Side-chain edits in a nanobody designed against a helix-turn-helix protein

The target is a helix-turn-helix domain-containing protein from Negativicutes, and the sequence used may represent one domain of it. The site is a loop stretch with arginines, prolines and branched hydrophobic residues, together with nearby parts of helices. The binder is a 126-residue nanobody (VHH). All structures and binding outcomes described here come from computational prediction, not from measurement.

Target sequence: MKFTDVMTTKEAAAIWGRSQVGIKQLCTGLQGRPPRLIVDVECRKSGGTWLVTKAGMTRLYGEPEE

Starting binder sequence: EVQLVESGGGLVQAGDSLRLSCTASGRLSSGYLMAWFRQAPGKEREFVSVISTGDGRTDYADSVRGRFSISADSAKNTVYLQMNSLKPEDTAVYYCAVTGLYYDDDDGEYEWKTHWGQGTQVTVSS

A model of the two together, with the target as the first chain:
């Protein structure tokens, strides 16, 4: 596993061109809906910050566009 | 505490189909995710498929898209993975996982947590 395989929601937002709040909601869910990322596998809260995996983001949105 | 029981694994020939089942018992939140992962010897556990029970959304790993189909029977708290056109590279232990919302007494908050089954072996001979 490489350090580039895990990133913050802010980093993922920049890479995939999405809002940071939107990326966070993939981890926390929204209004009773479950998260879209699998907690403990594709995301985890660490020190008050959500971390997401490249694998999880790629599963949902594909490789980031240039 | 949620407990998961997987079934349906076995030994089959390339091109065959199998249907895996995973039944959850215990307390489940009103909305939860059920997923299948697999782990071949010497490899990391990899995502196979997921279904969200709240909205019915599904997703698949690219390596299985078009061959595998995930579905749920809410009345039985059961999720199925229909595996068609099996290949030797599908050989792995398949794990069911459920992600649900649980109250953490220590924090006084609801948290999403993932529980795993013990796994069921699928072996596809060439």
């Amino acid at each position: 596993m490489k350090f580039t395989d895990v990133m913050t929601t802010k980093e993922a937002a920049a890479i995939w061109g999405r809002s940071q709040v939107g990326i966070k909601q993939l981890c926390t869910g929204l209004q009773g809906r479950p998260p879209r990322l699998i907690v403990d596998v594709e995301c985890r809260k660490s020190g008050g910050t959500w971390l997401v995996t490249k694998a999880g983001m790629t599963r949902l949105y594909g490789e980031p566009e240039e | 505490e949620v407990q998961l029981v997987e079934s349906g694994g076995g030994l089959v020939q390339a091109g065959d189909s199998l249907r895996l089942s995973c039944t959850a018992s215990g307390r489940l939140s009103s909305g939860y995710l059920m997923a299948w992962f697999r782990q071949a010897p010497g490899k990391e556990r990899e995502f196979v498929s997921v279904i969200s029970t709240g909205d019915g959304r599904t997703d698949y790993a690219d390596s299985v898209r078009g061959r595998f189909s995930i579905s749920a029977d809410s009345a039985k708290n059961t999720v199925y993975l229909q595996m068609n056109s099996l290949k030797p590279e599908d050989t792995a232990v398949y794990y069911c996982a459920v992600t649900g919302l649980y109250y953490d007494d220590d924090d006084g908050e609801y948290e999403w947590k993932t529980h795993w089954g013990q796994g069921t072996q699928v072996t596809v001979s060439s």

Residues are numbered sequentially along each chain, not by an antibody numbering scheme. In the starting model, binder framework residues F37 and F47 and CDR2 residue V50 gather around target I38, while binder F37 and W116 cover target V41. The binder's CDR3 meets target V39 and its surroundings, and its CDR1 reaches target P34. Each round edits the running best, initially the starting design, and is compared with it.

Round 1 combines Y32M in CDR1 with D59P in CDR2. As a result of these edits, predicted affinity decreases sharply. Binder Y32 has no steady target contact, whereas binder D59 lies against target R59 and forms a salt bridge with it. The variant cannot be placed on the target with confidence. Proline removes the negative charge and constrains the backbone, which makes D59P the likelier cause, although the two edits are not separated. Neither is kept.

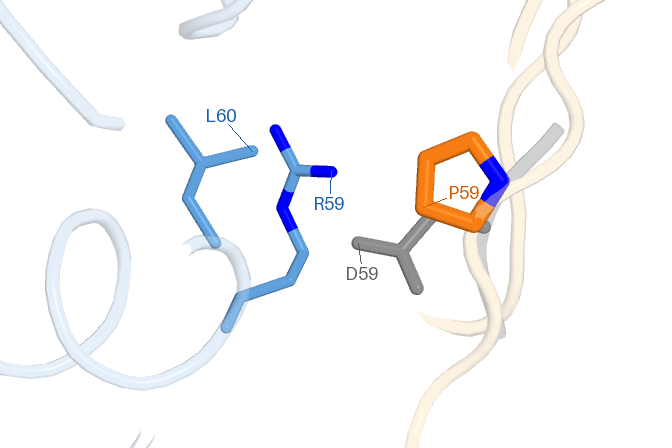
D59P, laid onto the earlier design's pose, near target R59 and L60, with the old side chain in gray, the new one in orange and target residues in blue. Each close-up shows one of several predicted models, with close polar atoms joined by dashes; the discussion ignores those that don't recur across predictions.

Round 2 makes T99I in CDR3. As long as this edit is included, the binder is predicted to fall far short of the running best. Binder T99 rests against target V39, and with I99 no reliable binding pose emerges. Isoleucine might seem a natural partner for valine, but it is larger than threonine and lacks the hydroxyl, so the position may have little spare room or may need that polar group. T99 stays.

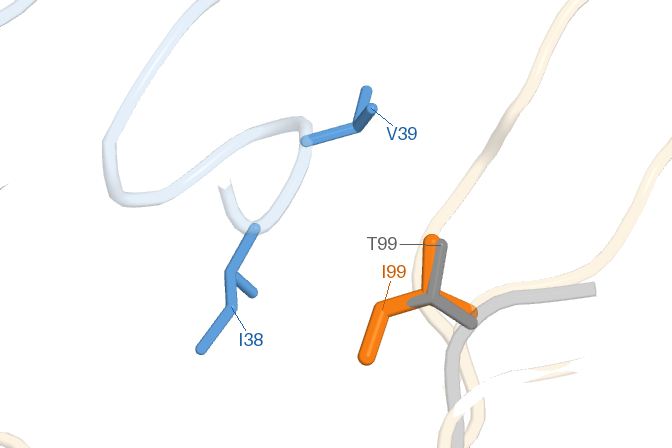
T99I beside target I38 and V39.

Round 3 makes T114F, also in CDR3. The binder with this edit is expected to bind much less avidly than the running best. Binder T114 hydrogen bonds to the backbone of target V39, and its own backbone bonds to target D40. With F114 the pose becomes uncertain. Phenylalanine has no side-chain hydrogen-bonding group, and its ring probably disrupts the close approach of the two chains. The edit is discarded.

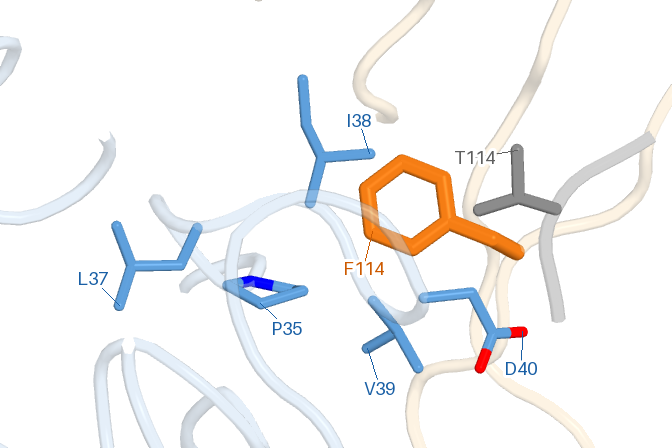
T114F with target P35, L37, I38, V39 and D40.

Round 4 makes L33F in CDR1. With this edit, predicted affinity decreases. Binder L33 lies against target P34, whereas the F33 variant has no dependable placement. Both side chains are hydrophobic, so the difficulty is probably one of shape, with a broad, rigid ring fitting less well than leucine. L33 is retained.

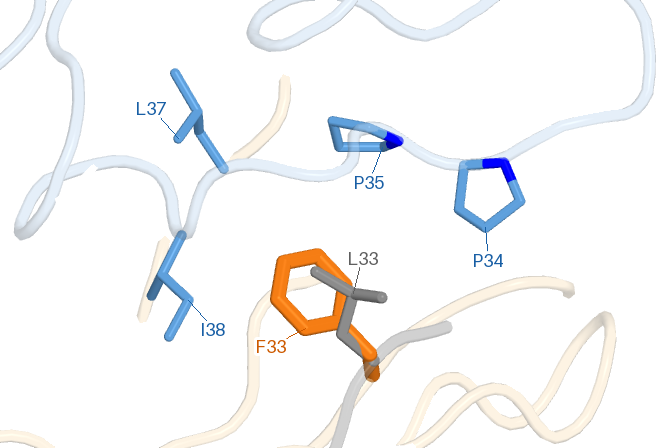
L33F near target P34, P35, L37 and I38.

Round 5 makes L33D. A binder carrying this edit is predicted to underperform the running best by a wide margin. Leucine's contact with target P34 again gives way to an uncertain pose. Aspartate would bring a charge against a nonpolar proline ring, plausibly a greater penalty than the altered shape of phenylalanine. The starting design remains the running best.

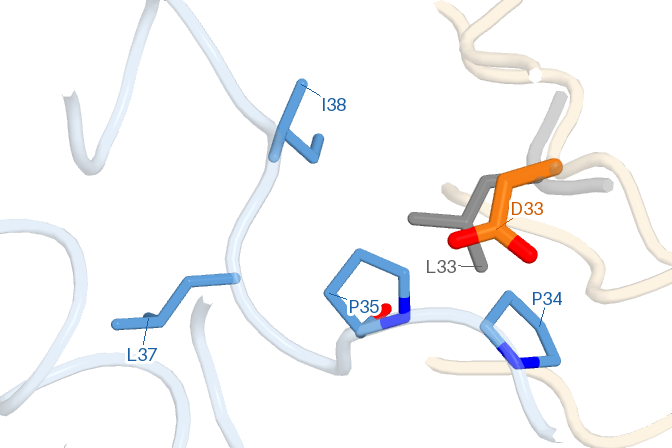
L33D near target P34, P35, L37 and I38.

Round 6 makes G100N in CDR3. The binder with this edit is expected to bind more avidly than the running best. Neither glycine nor asparagine at this position touches the target steadily, so the contacts do not explain the gain. Replacing a flexible glycine might steady the loop next to binder T99. G100N is carried forward.

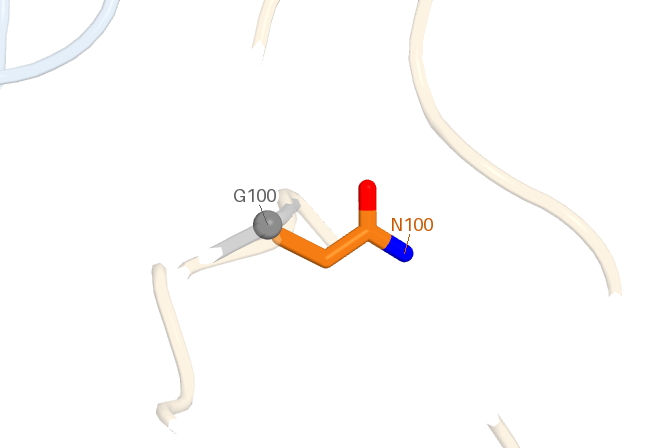
G100N, with no target residue close enough to be drawn.

Round 7 makes Y102E in the same loop. As a result, predicted affinity increases. Binder position 102 has no lasting target contact before or after. An added negative charge could suit an arginine-bearing site from a distance, but no salt bridge appears and the cause remains open. Y102E joins G100N in the running best.

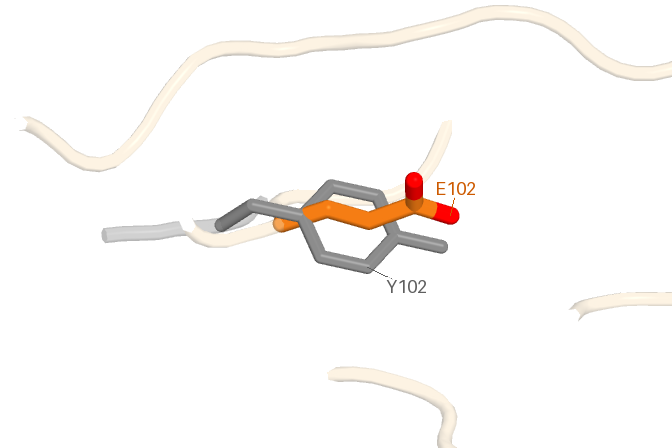
Y102E, with no target residue close enough to be drawn.

Round 8 pairs S52M in CDR2 with T99I. As long as both are included, the binder is predicted to trail the running best badly. Binder S52 only grazes target P34, and binder T99 meets target V39; the variant yields no trustworthy pose. Because T99I alone caused a large predicted loss in round 2, it could account for this result, which says little about methionine. Both edits are dropped.

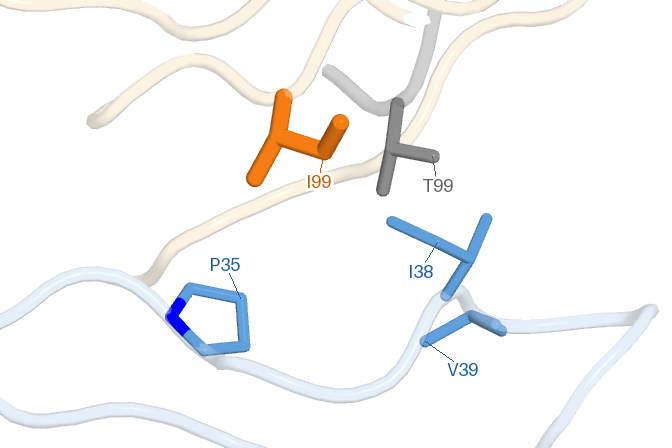
T99I with target P35, I38 and V39.

Round 9 combines S52N and G54Y in CDR2. The binder with these edits should, by prediction, bind more avidly than the running best. Binder N52 settles against target P34, which serine scarcely reached. Binder Y54 lies against target R33 and P34, where glycine made no steady contact, and binder W112 gains contact with target G32. Aromatic rings stack well on proline and arginine, so fuller coverage of this part of the loop is a plausible explanation. Credit cannot be divided between the edits, and both are carried forward.

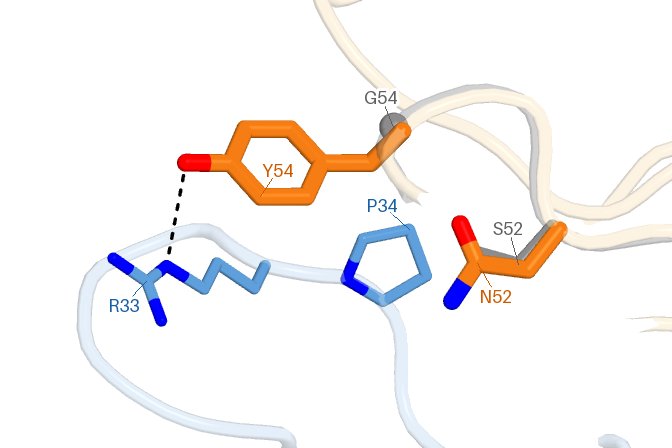
S52N and G54Y with target R33 and P34.

Round 10 makes S30D in CDR1. With this edit, predicted affinity holds about level. Neither serine nor aspartate here has a steady target contact, so added negative charge is evidently not a general advantage. The running best is unchanged.

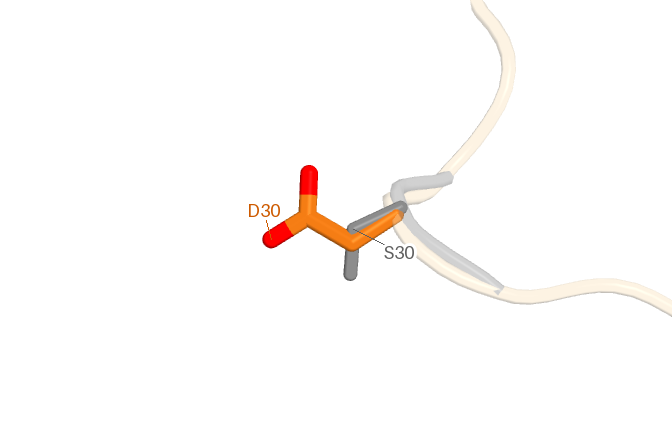
S30D, with no target residue close enough to be drawn.

Round 11 makes W112Y in CDR3. A binder that includes this edit is predicted to underperform the running best. Binder W112 hydrogen bonds to the backbone of target T28 and spreads across target T28, G32, R33, P34, P35 and V39. Y112 still meets T28, P34 and P35 but loses the rest, including the hydrogen bond. Tyrosine apparently cannot reproduce the breadth of the indole ring or the position of its NH donor. W112 stays.

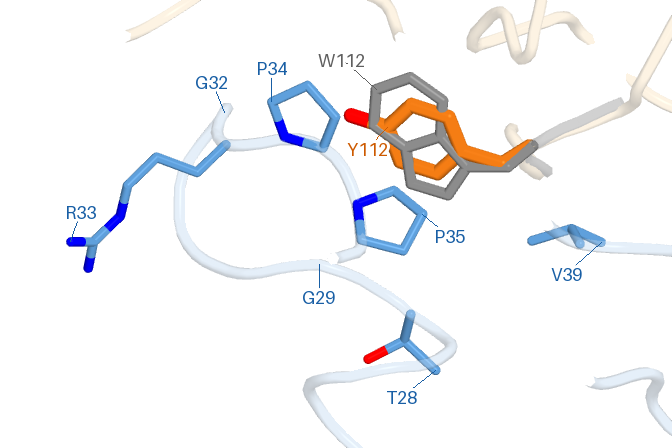
W112Y among target T28, G29, G32, R33, P34, P35 and V39.

Round 12 makes N52K. The binder with this edit is expected to bind far less avidly than the running best. Binder N52 sits against target P34, and with K52 the complex cannot be modelled confidently. Lysine is longer and brings positive charge near target R36, so either crowding or repulsion could be responsible. The edit is not adopted.

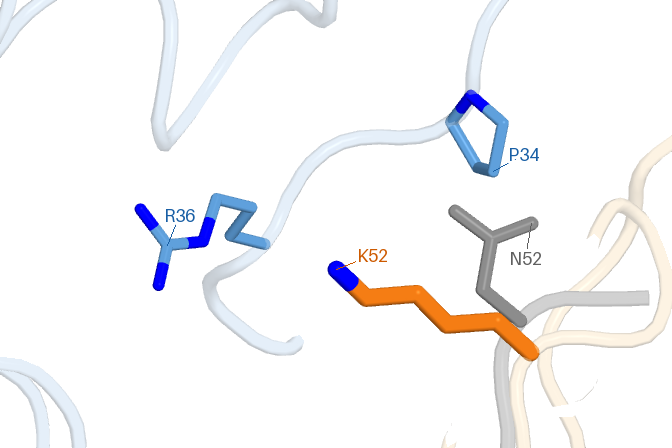
N52K near target P34 and R36.

Round 13 combines N52V and T99W. As a result of these edits, predicted affinity falls steeply. The original binder residues contact target P34 and V39, respectively, and the variant has no reliable pose. Tryptophan is far larger than the isoleucine already tried at binder position 99, consistent with limited room there, but valine may also contribute. Neither edit is kept.

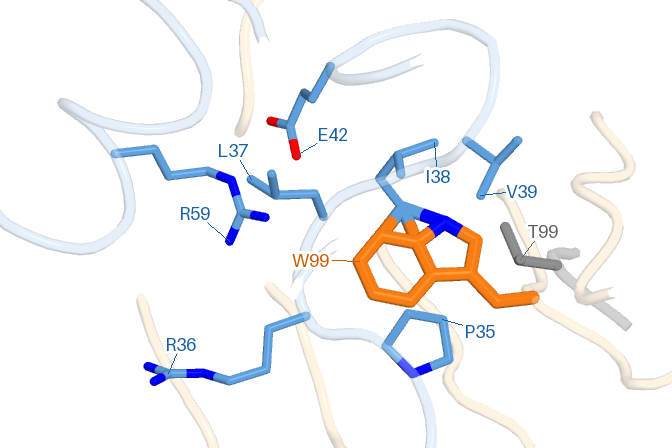
T99W with target P35, R36, L37, I38, V39, E42 and R59.

Round 14 makes N52I. As long as it is included, the binder is predicted to lag far behind the running best. Binder I52 still touches target P34, but binder L33 loses target P34 and P35, and binder Y54 loses P34 as well. The branched hydrophobic side chain seems to keep its own contact at its neighbours' expense. Together with the lysine result, this suggests that the position suits a compact, uncharged polar residue. N52 stays.

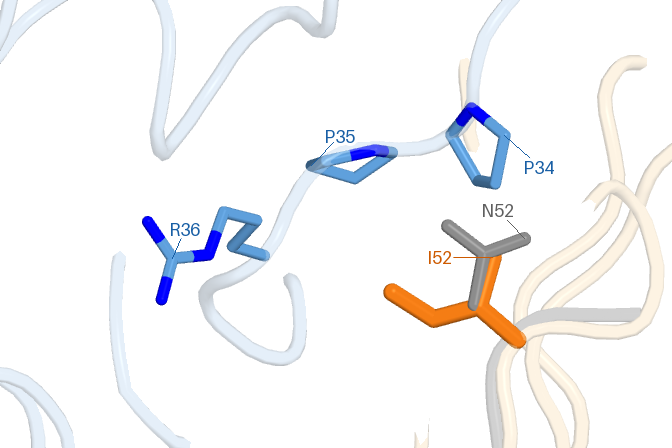
N52I beside target P34, P35 and R36.

Round 15 combines L33V and Y54F. The binder with these edits is expected to bind less avidly than the running best. Binder L33 reaches both target P34 and P35, whereas the shorter V33 reaches only P34. Binder F54 preserves tyrosine's packing with target R33 and P34. Elsewhere, binder T114 gains packing with target D40, and binder W112 loses target G32. Reduced reach at binder position 33 may explain the decline, but the missing tyrosine hydroxyl could also matter. Both edits are discarded.

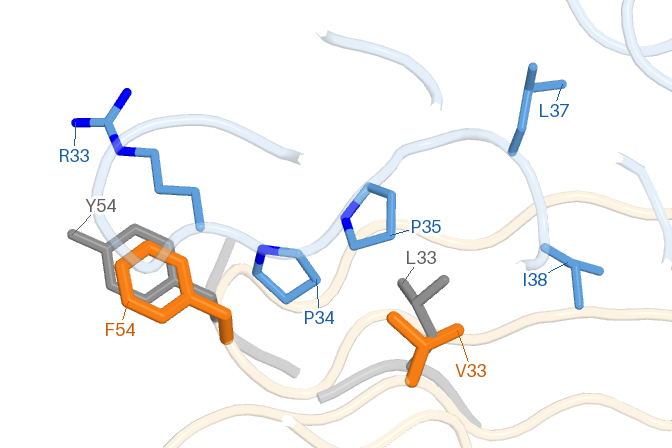
L33V and Y54F with target R33, P34, P35, L37 and I38.

Round 16 makes D105Y in CDR3. With this edit, predicted affinity is essentially unchanged. Neither residue contacts the target steadily, which may be why such a large chemical change matters so little. D105 is retained.

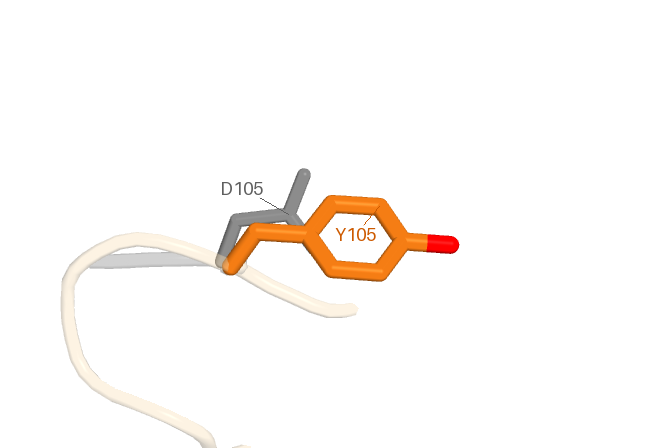
D105Y, with no target residue close enough to be drawn.

Round 17 makes Y32V in CDR1. A binder that includes this edit is predicted to outbind the running best. Binder position 32 only brushes target P34, both before and after, but the adjacent binder L33 gains contact with target I38. The benefit may therefore be indirect, with the smaller residue letting leucine settle further into the interface. Y32V is carried forward.

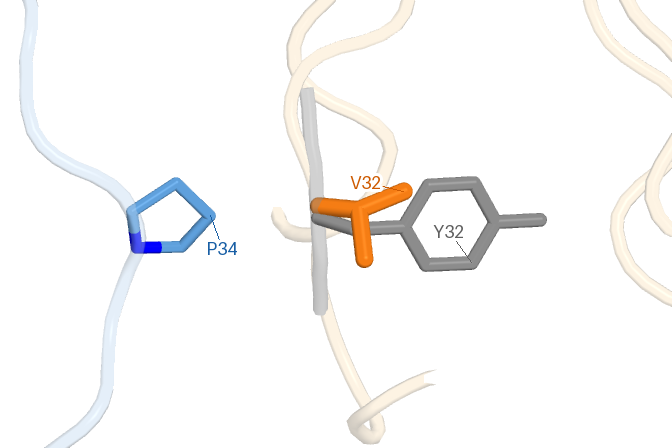
Y32V near target P34.

The overall best design comes from round 17 and carries Y32V, S52N, G54Y, G100N and Y102E. It is predicted to bind far better than the starting design, and its interface is modelled with confidence. In this model, binder Y54 also hydrogen bonds to target R33.

Final binder sequence: EVQLVESGGGLVQAGDSLRLSCTASGRLSSGVLMAWFRQAPGKEREFVSVINTYDGRTDYADSVRGRFSISADSAKNTVYLQMNSLKPEDTAVYYCAVTNLEYDDDDGEYEWKTHWGQGTQVTVSS

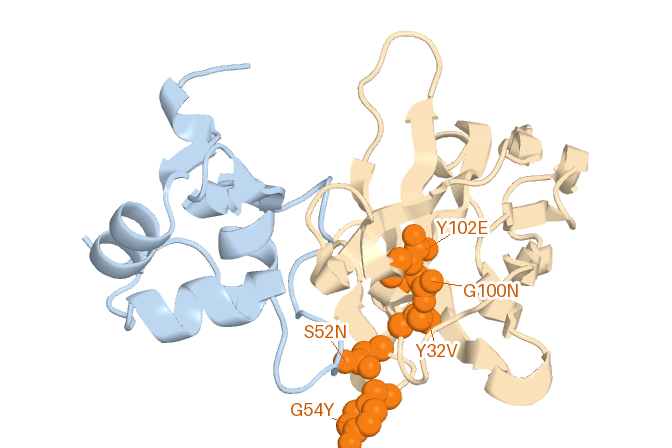
The final complex, with the target in pale blue, the binder in pale orange and side chains that differ from the start as orange spheres.

The predictions favor a binder that covers the target loop with closely fitted side chains. Target P34 is a focus, met by leucine at binder position 33, a compact polar asparagine at 52, tyrosine at 54 and tryptophan at 112, which also bonds to the backbone of target T28. Threonines at binder positions 99 and 114 are favored beside target V39 and D40. An acidic binder residue 59 complements target R59, although it was never edited alone. Binder F37, F47, V50 and W116 provide hydrophobic cover for target I38 and V41 and remain untested. At the margins, the predictions favor binder V32, N100 and E102, the last two for reasons the contacts do not reveal. They argue against bulkier hydrophobic residues at binder positions 99 and 114, a ring or negative charge at 33, lysine or isoleucine at 52, and a smaller ring at 112.